A nanobody against the helical face of a hemerythrin-like protein

Let's begin with a phenylalanine. It sits on a helix of our target, right beside a glycine, so a large aromatic ring lies next to a spot with no side chain at all. The target is a hemerythrin-like domain-containing protein from Candidatus Moranbacteria, and our binder is a nanobody. Every structure and binding outcome I describe comes from a computer prediction, and none has been measured.

Here is the target: MNREIIIELKDEHRRIITLLNEVDMNGSQEKVKELILALQGIVVQHLHKEDTLIYPELLHSKNESIIMLGNGFLHSMTEYSVIFVDVTRRILESTNQFDSLLKEDYKKIKDKIKDRIFIEEKALFPVYEGLGEKQL

And here is the starting nanobody: EVQLVESGGGVVQPGGSLRLSCVASRIILIYNLMAWYRQTPGNQRDWLATIFGNDHKFYADSVKGRFTVSRDNAKNTVYLQMNSLRPEDTALYYCRDWLNDYWGQGTLVTVSS

Predicted structure:
Amino acid sequence: MNREIIIELKDEHRRIITLLNEVDMNGSQEKVKELILALQGIVVQHLHKEDTLIYPELLHSKNESIIMLGNGFLHSMTEYSVIFVDVTRRILESTNQFDSLLKEDYKKIKDKIKDRIFIEEKALFPVYEGLGEKQL
Amino acid sequence: EVQLVESGGGVVQPGGSLRLSCVASRIILIYNLMAWYRQTPGNQRDWLATIFGNDHKFYADSVKGRFTVSRDNAKNTVYLQMNSLRPEDTALYYCRDWLNDYWGQGTLVTVSS
Repeated sequence: MNREIIIELKDEHRRIITLLNEVDMNGSQEKVKELILALQGIVVQHLHKEDTLIYPELLHSKNESIIMLGNGFLHSMTEYSVIFVDVTRRILESTNQFDSLLKEDYKKIKDKIKDRIFIEEKALFPVYEGLGEKQL
Repeated sequence: EVQLVESGGGVVQPGGSLRLSCVASRIILIYNLMAWYRQTPGNQRDWLATIFGNDHKFYADSVKGRFTVSRDNAKNTVYLQMNSLRPEDTALYYCRDWLNDYWGQGTLVTVSS
């Protein structure tokens, strides 16, 4: 069960990265908005799975350091989410060509999301999977 | 706010050893994900190792078996023990707090052939 959720979350990470890379802020606004809507959808579902399936197990651990890890990841995820919502909203609300500030803000959040995905796969997910091993 | 200060870099011969230190302020290391990276000119920073708590250590394949990450909670310091050093290990070495996204300024390691 726990390992199946990690596989599913990793698959979603690959889809998120693919969508992030397909966005060309110098290209068609209509295509960019289409990709941004798809990205918003998968990110919302992904975060909901983490909130309901991953973090509760960390936060209810008997190991204080694992509880603190869970809180740290949750806090930093909230910060990324605020930036993601702001940038994607500005893209969808644009009526003219995307300006250089918005293009730079998109590049920054893309890089931050990719970096966050790497950190989750190298640390968060292995720690979560280790909880399941002790219980089995 | 959070401050990370690396030290211990220097010049070493191939096959030698070096221990890097990262002194952290305003964080409690046992509860944080602390990572080591290195960078050569013109390249991205490469992840090397991460430590969480006492029990969780993770390594990139390129350094597994040669490098060891550790920490001293009393000194609020993370270490990178580098053994069997090679000329390709020449780089600027950084520590990073993964969760708060703070970086140190780096310490230079030169492995001279």

I number each chain straight through, with no antibody scheme. That phenylalanine is the target's Phe73, on a helical stretch that also carries Ser65, Ile66, Met68, Leu69 and Gly72. A second stretch, from Asp115 to Val127, mixes greasy and charged side chains. The nanobody meets these with all three CDR loops and the framework residue Trp47. In what follows, every replacement is in the binder.

Our first mutant combines Y31N and F52E. Tyr31, in CDR1, rests against the target's Ser65 and Met68, and Phe52, in CDR2, against Ser65, Ile66 and Leu69. In the prediction, this looks like a far worse binder than the starting design. It finds no reliable position on the target. Putting a charge beside greasy side chains is probably costly, but I can't separate that from the change at 31.

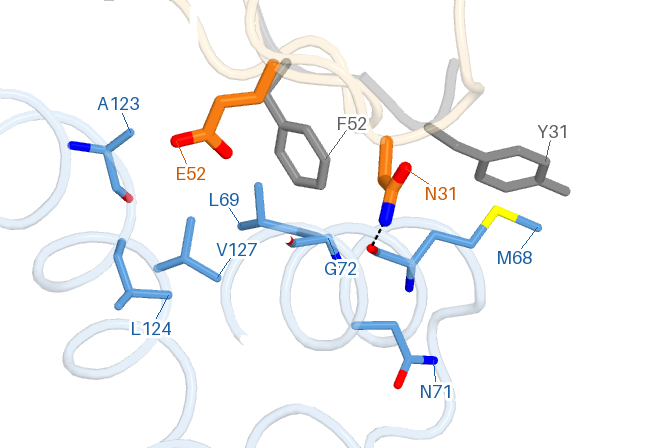
Y31N and F52E near the target's Met68, Leu69 and Ala123, with old side chains in gray, new ones in orange and target residues in blue. The close-ups each come from a single predicted structure, whose polar contacts are dashed; the discussion ignores those that don't recur across predictions.

Next, again from the start, come Y31I and L99T. Tyr31 lies on Ser65 and Met68, while Leu99, in CDR3, covers the target's Gly72 and Phe73. The computed outcome is a binder likely to be far looser, with no dependable placement. Both new side chains are smaller and branch close to the backbone, so either might fit its spot poorly.

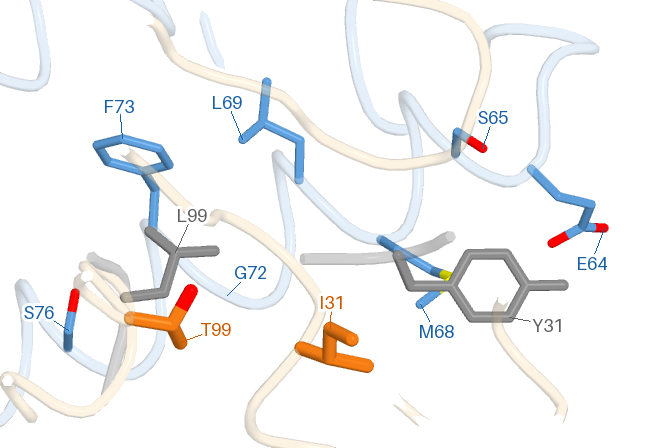
Y31I and L99T with the target's Ser65, Met68, Gly72 and Phe73.

Now take N54P, in CDR2, where Asn54 makes no lasting contact with the target. The binder bearing it is predicted to engage more tightly than the starting design. The proline only grazes the target's Ser65, which hardly explains the gain. Proline restricts the backbone, so it may hold the loop in a useful shape. We carry N54P forward.

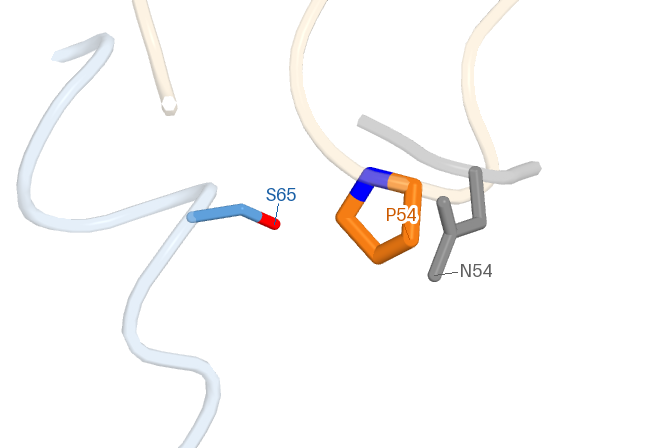
N54P beside the target's Ser65.

On that background we try Y31Q, replacing the ring that lies against Ser65 and Met68. This makes predicted binding about the same. The glutamine keeps no regular contact, while the binder's Phe58 picks up the target's Pro126. Apparently the tyrosine's contacts can be spared here. With nothing gained, Tyr31 stays.

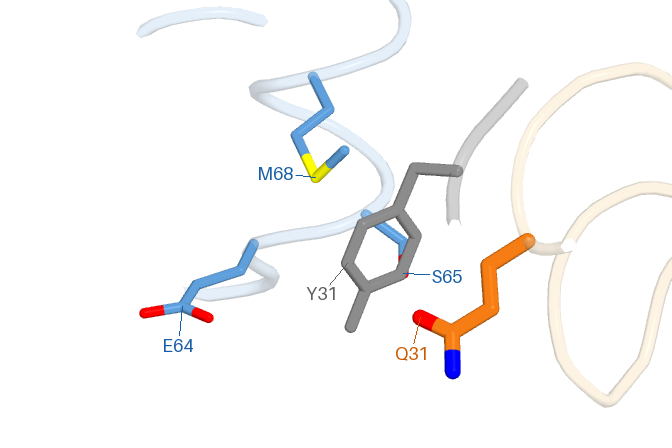
Y31Q with the target's Glu64, Ser65 and Met68.

The next mutant pairs Y31F with F58Y, taking a hydroxyl off one ring and adding one to another. Tyr31 touches Ser65 and Met68, and Phe58, in CDR2, touches the target's Ala123. Built from the best design so far, this is the weaker binder in the prediction. Phe31 keeps the same partners, and Tyr58 meets Pro126 instead of Ala123. Those contacts don't tell us which replacement is responsible, and we keep neither.

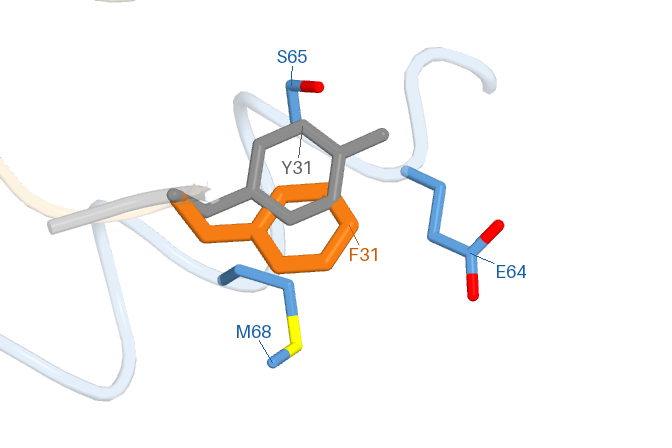
Y31F with the target's Glu64, Ser65 and Met68.

Now consider G53E with L99F. Gly53, in CDR2, just brushes the target's Ser65, and Leu99 sits over Gly72 and Phe73. This looks like a far worse binder in the model, which cannot place it with confidence. Glycine allows tight spaces and turns that glutamate may not, and phenylalanine needs more room than leucine. This mutant alone can't distinguish those explanations.

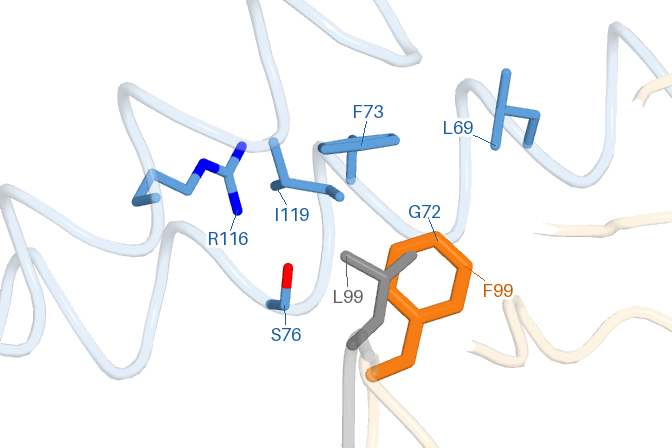
L99F with the target's Leu69, Gly72, Phe73 and Ser76.

H56D changes a CDR2 histidine that lightly touches the target's Ile66 and Val127. The prediction is a binder likely to be far looser than the best design so far, and no convincing complex emerges. I infer that these nonpolar neighbours offer a carboxylate nothing in return for the water it would shed.

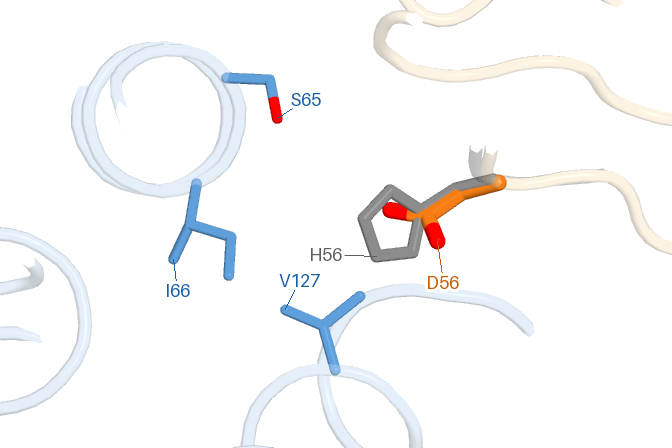
H56D, laid onto the earlier design's pose, with the target's Ser65, Ile66 and Val127.

Over in CDR3 we have W98R, at a tryptophan that leans on the target's Ile119. The binder bearing it is expected to engage far less tightly, and its position becomes uncertain. Arginine lacks the broad ring system that covers the isoleucine. It would also bring positive charge near the target's Arg116 and Lys122, which may add to the cost.

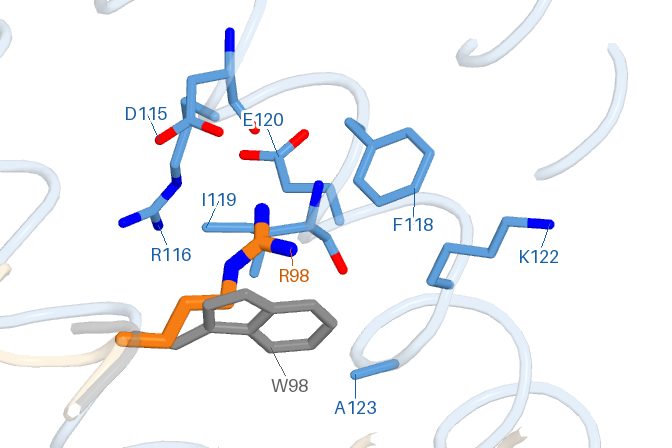
W98R, laid onto the earlier design's pose, with the target's Asp115, Arg116, Ile119 and Lys122.

What about F52L together with W98Y? Phe52 rests on the target's Ser65 and Leu69, and Trp98 on Ile119. The pair makes predicted binding far weaker, again without a trustworthy placement. Both replacements are fairly conservative, but both shrink the side chain. Size may matter at one position or at both.

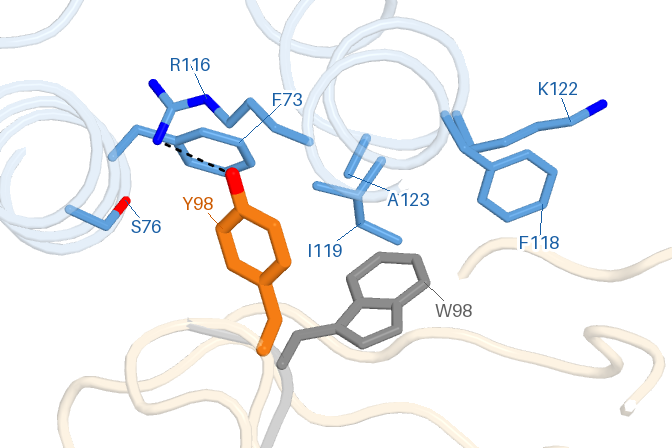
W98Y with the target's Phe73, Arg116, Ile119 and Lys122.

We return to His56, with its light touch on Ile66 and Val127, and make H56L. Built from the best design so far, this is predicted to be the stronger binder. The leucine skims the target's Ser65, Leu69 and Val127, while the binder's Phe52 gains Met68 and Phe58 gains Val127. Together with the aspartate result, this suggests a nonpolar patch where a greasy side chain helps its neighbours settle. H56L joins N54P.

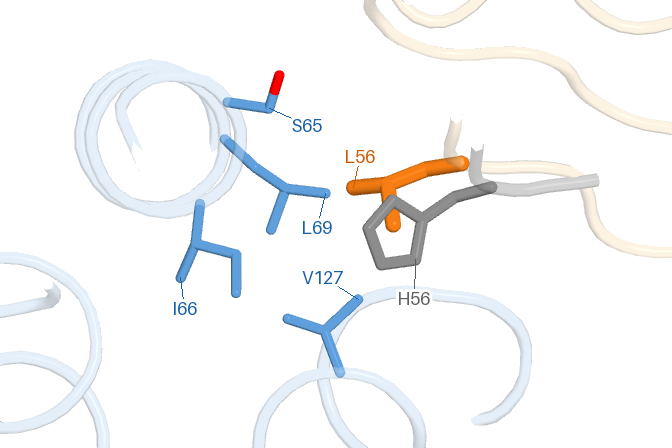
H56L with the target's Ser65, Ile66, Leu69 and Val127.

Then comes F58M, at a ring that now lies against the target's Ala123 and Val127. In the model it looks like neither a better nor a worse binder. Methionine meets Lys122 instead. The binder's Leu33 gains Leu69 and Ala123, and Trp98 gains Phe118, but Phe52 loses Met68. These shifts seem to cancel, so a ring is apparently optional at 58. The design stays as it was.

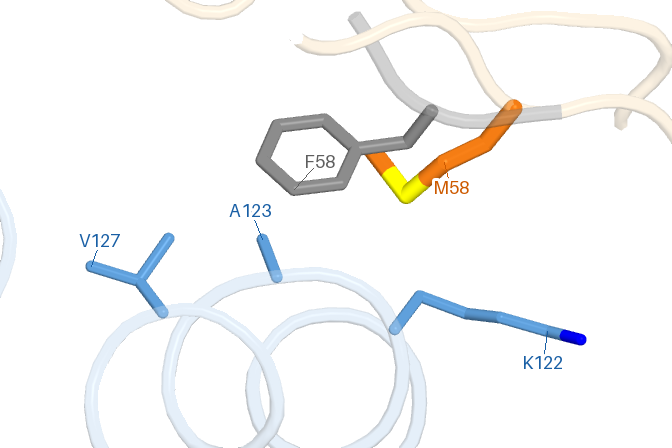
F58M with the target's Lys122, Ala123 and Val127.

F58K replaces that same ring on Ala123 and Val127 with a lysine. The computed outcome is a binder likely to be far looser, with no settled way of docking. Lysine is long and flexible like methionine, so I suspect its charge, which would sit close to the target's own Lys122.

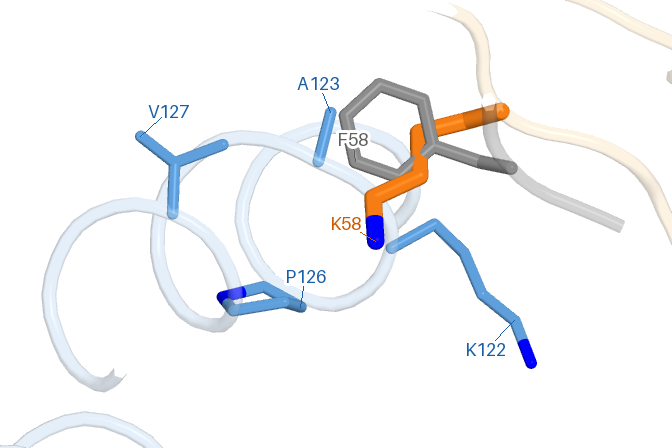
F58K with the target's Lys122, Ala123, Pro126 and Val127.

Back in CDR1 we try Y31V, where the tyrosine now reaches the target's Glu64, Ser65 and Met68. This binder is predicted to engage far less tightly than the best design so far. Valine retains only Met68. The binder's Trp98 gains Phe118, but Phe52 loses Met68 and Phe58 loses Val127. Since glutamine was tolerated earlier, losing the ring is an incomplete explanation. Branching next to the backbone may disturb the loop, which would also fit the isoleucine mutant.

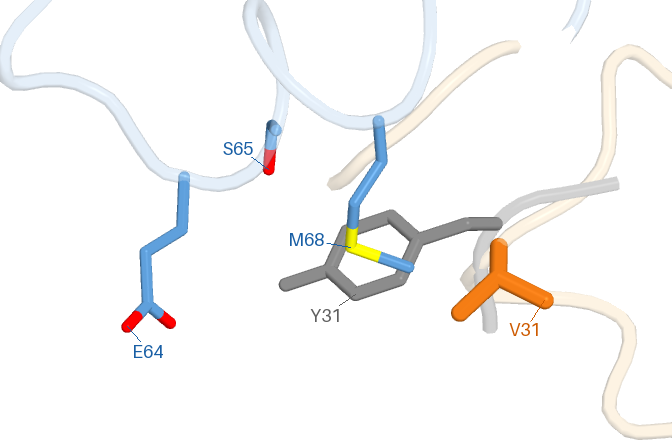
Y31V with the target's Glu64, Ser65 and Met68.

Now we combine F58N and L99F. Phe58 lies on the target's Ala123 and Val127, and Leu99 on Gly72 and Phe73. Together they make predicted binding far stronger. Asn58 rests against Lys122, and Phe99 keeps Gly72 and Phe73 while extending to Ser76. The binder's Asp55 gains a hydrogen bond to the target's Asn63, and Leu56 settles onto Ser65 and Ile66.

Plausibly the new ring fills the space over the glycine, while a smaller residue at 58 lets CDR2 move closer. Neither replacement was tried alone on this background, so they share the credit and we keep both. Notice that L99F also appeared with G53E, which now makes that glutamate the likelier cause of the earlier loss.

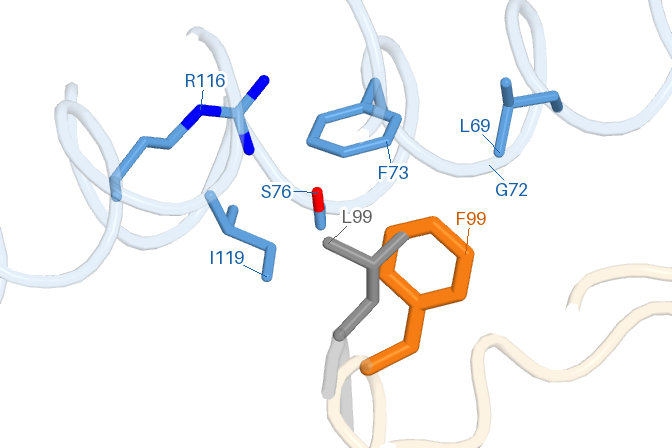
L99F with the target's Leu69, Gly72, Phe73 and Ser76.

From there we make N58I, replacing the asparagine that lies against Lys122. Set beside the best design so far, this is by far the weaker binder in the prediction. Isoleucine contacts the target's Ala123, the binder's Pro54 gains Ser65, and Trp98 gains Phe73. However, Asp55 loses its hydrogen bonds to Asn63 and Ser65, and Leu56 comes off Ser65. The branched side chain seems to shift CDR2 away from its polar partners, so we keep Asn58.

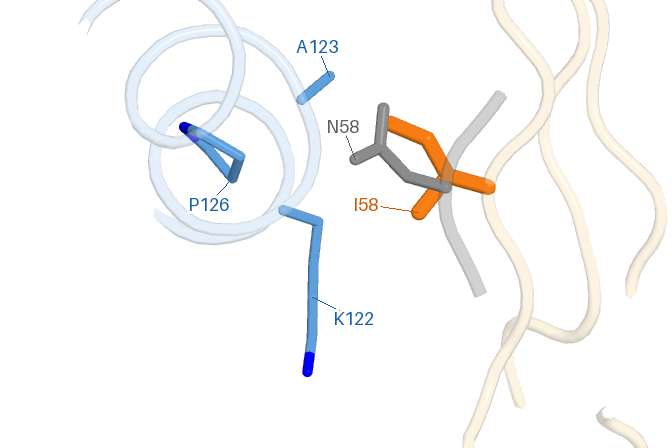
N58I with the target's Lys122, Ala123 and Pro126.

The best design overall therefore carries N54P, H56L, F58N and L99F. It is predicted to bind far better than the start, with a confidently modelled interface.

Here is its sequence: EVQLVESGGGVVQPGGSLRLSCVASRIILIYNLMAWYRQTPGNQRDWLATIFGPDLKNYADSVKGRFTVSRDNAKNTVYLQMNSLRPEDTALYYCRDWFNDYWGQGTLVTVSS

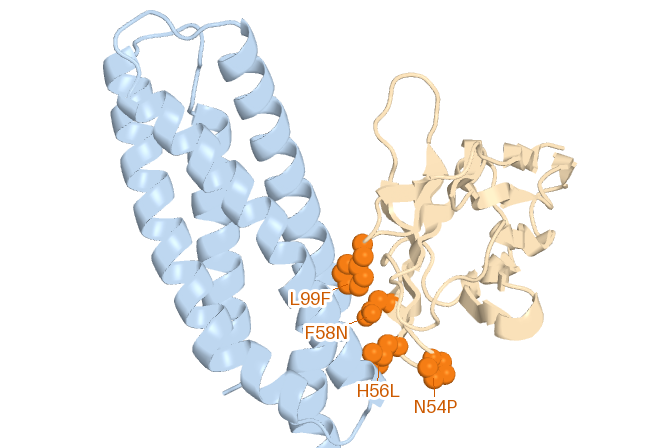
The whole final complex, with the target in pale blue, the binder in pale orange and the side chains that differ from the start as orange spheres.

So what does this target want? The predictions favor large aromatics at the centre of the binder's interface: Phe52 on the target's Met68 and Leu69, Trp98 on Asp115, Arg116 and Ile119, and Phe99 over Gly72, Phe73 and Ser76. They favor a nonpolar Leu56 against Ile66 and Leu69, proline at 54 and, in partnership with Phe99, a small neutral Asn58 beside Lys122. Tyr31 rests on Met68, though glutamine was tolerated there.

Several binder residues were never varied but contribute in the model. Leu33 meets the target's Phe73 and Ala123, Thr50 meets Ala123, and Trp47 lies on Phe118 and Lys122. Asp55 hydrogen-bonds to Asn63 and Ser65, and Arg96 forms a salt bridge with Asp115.

The predictions disfavor aspartate at 56, lysine or isoleucine at 58, arginine at 98 and valine at 31. On the weaker evidence of paired replacements, they also argue against glutamate at 52 or 53 and against shrinking Phe52 and Trp98 together. What they favor overall is a well-filled nonpolar centre, with the binder's charges placed where the target offers a partner.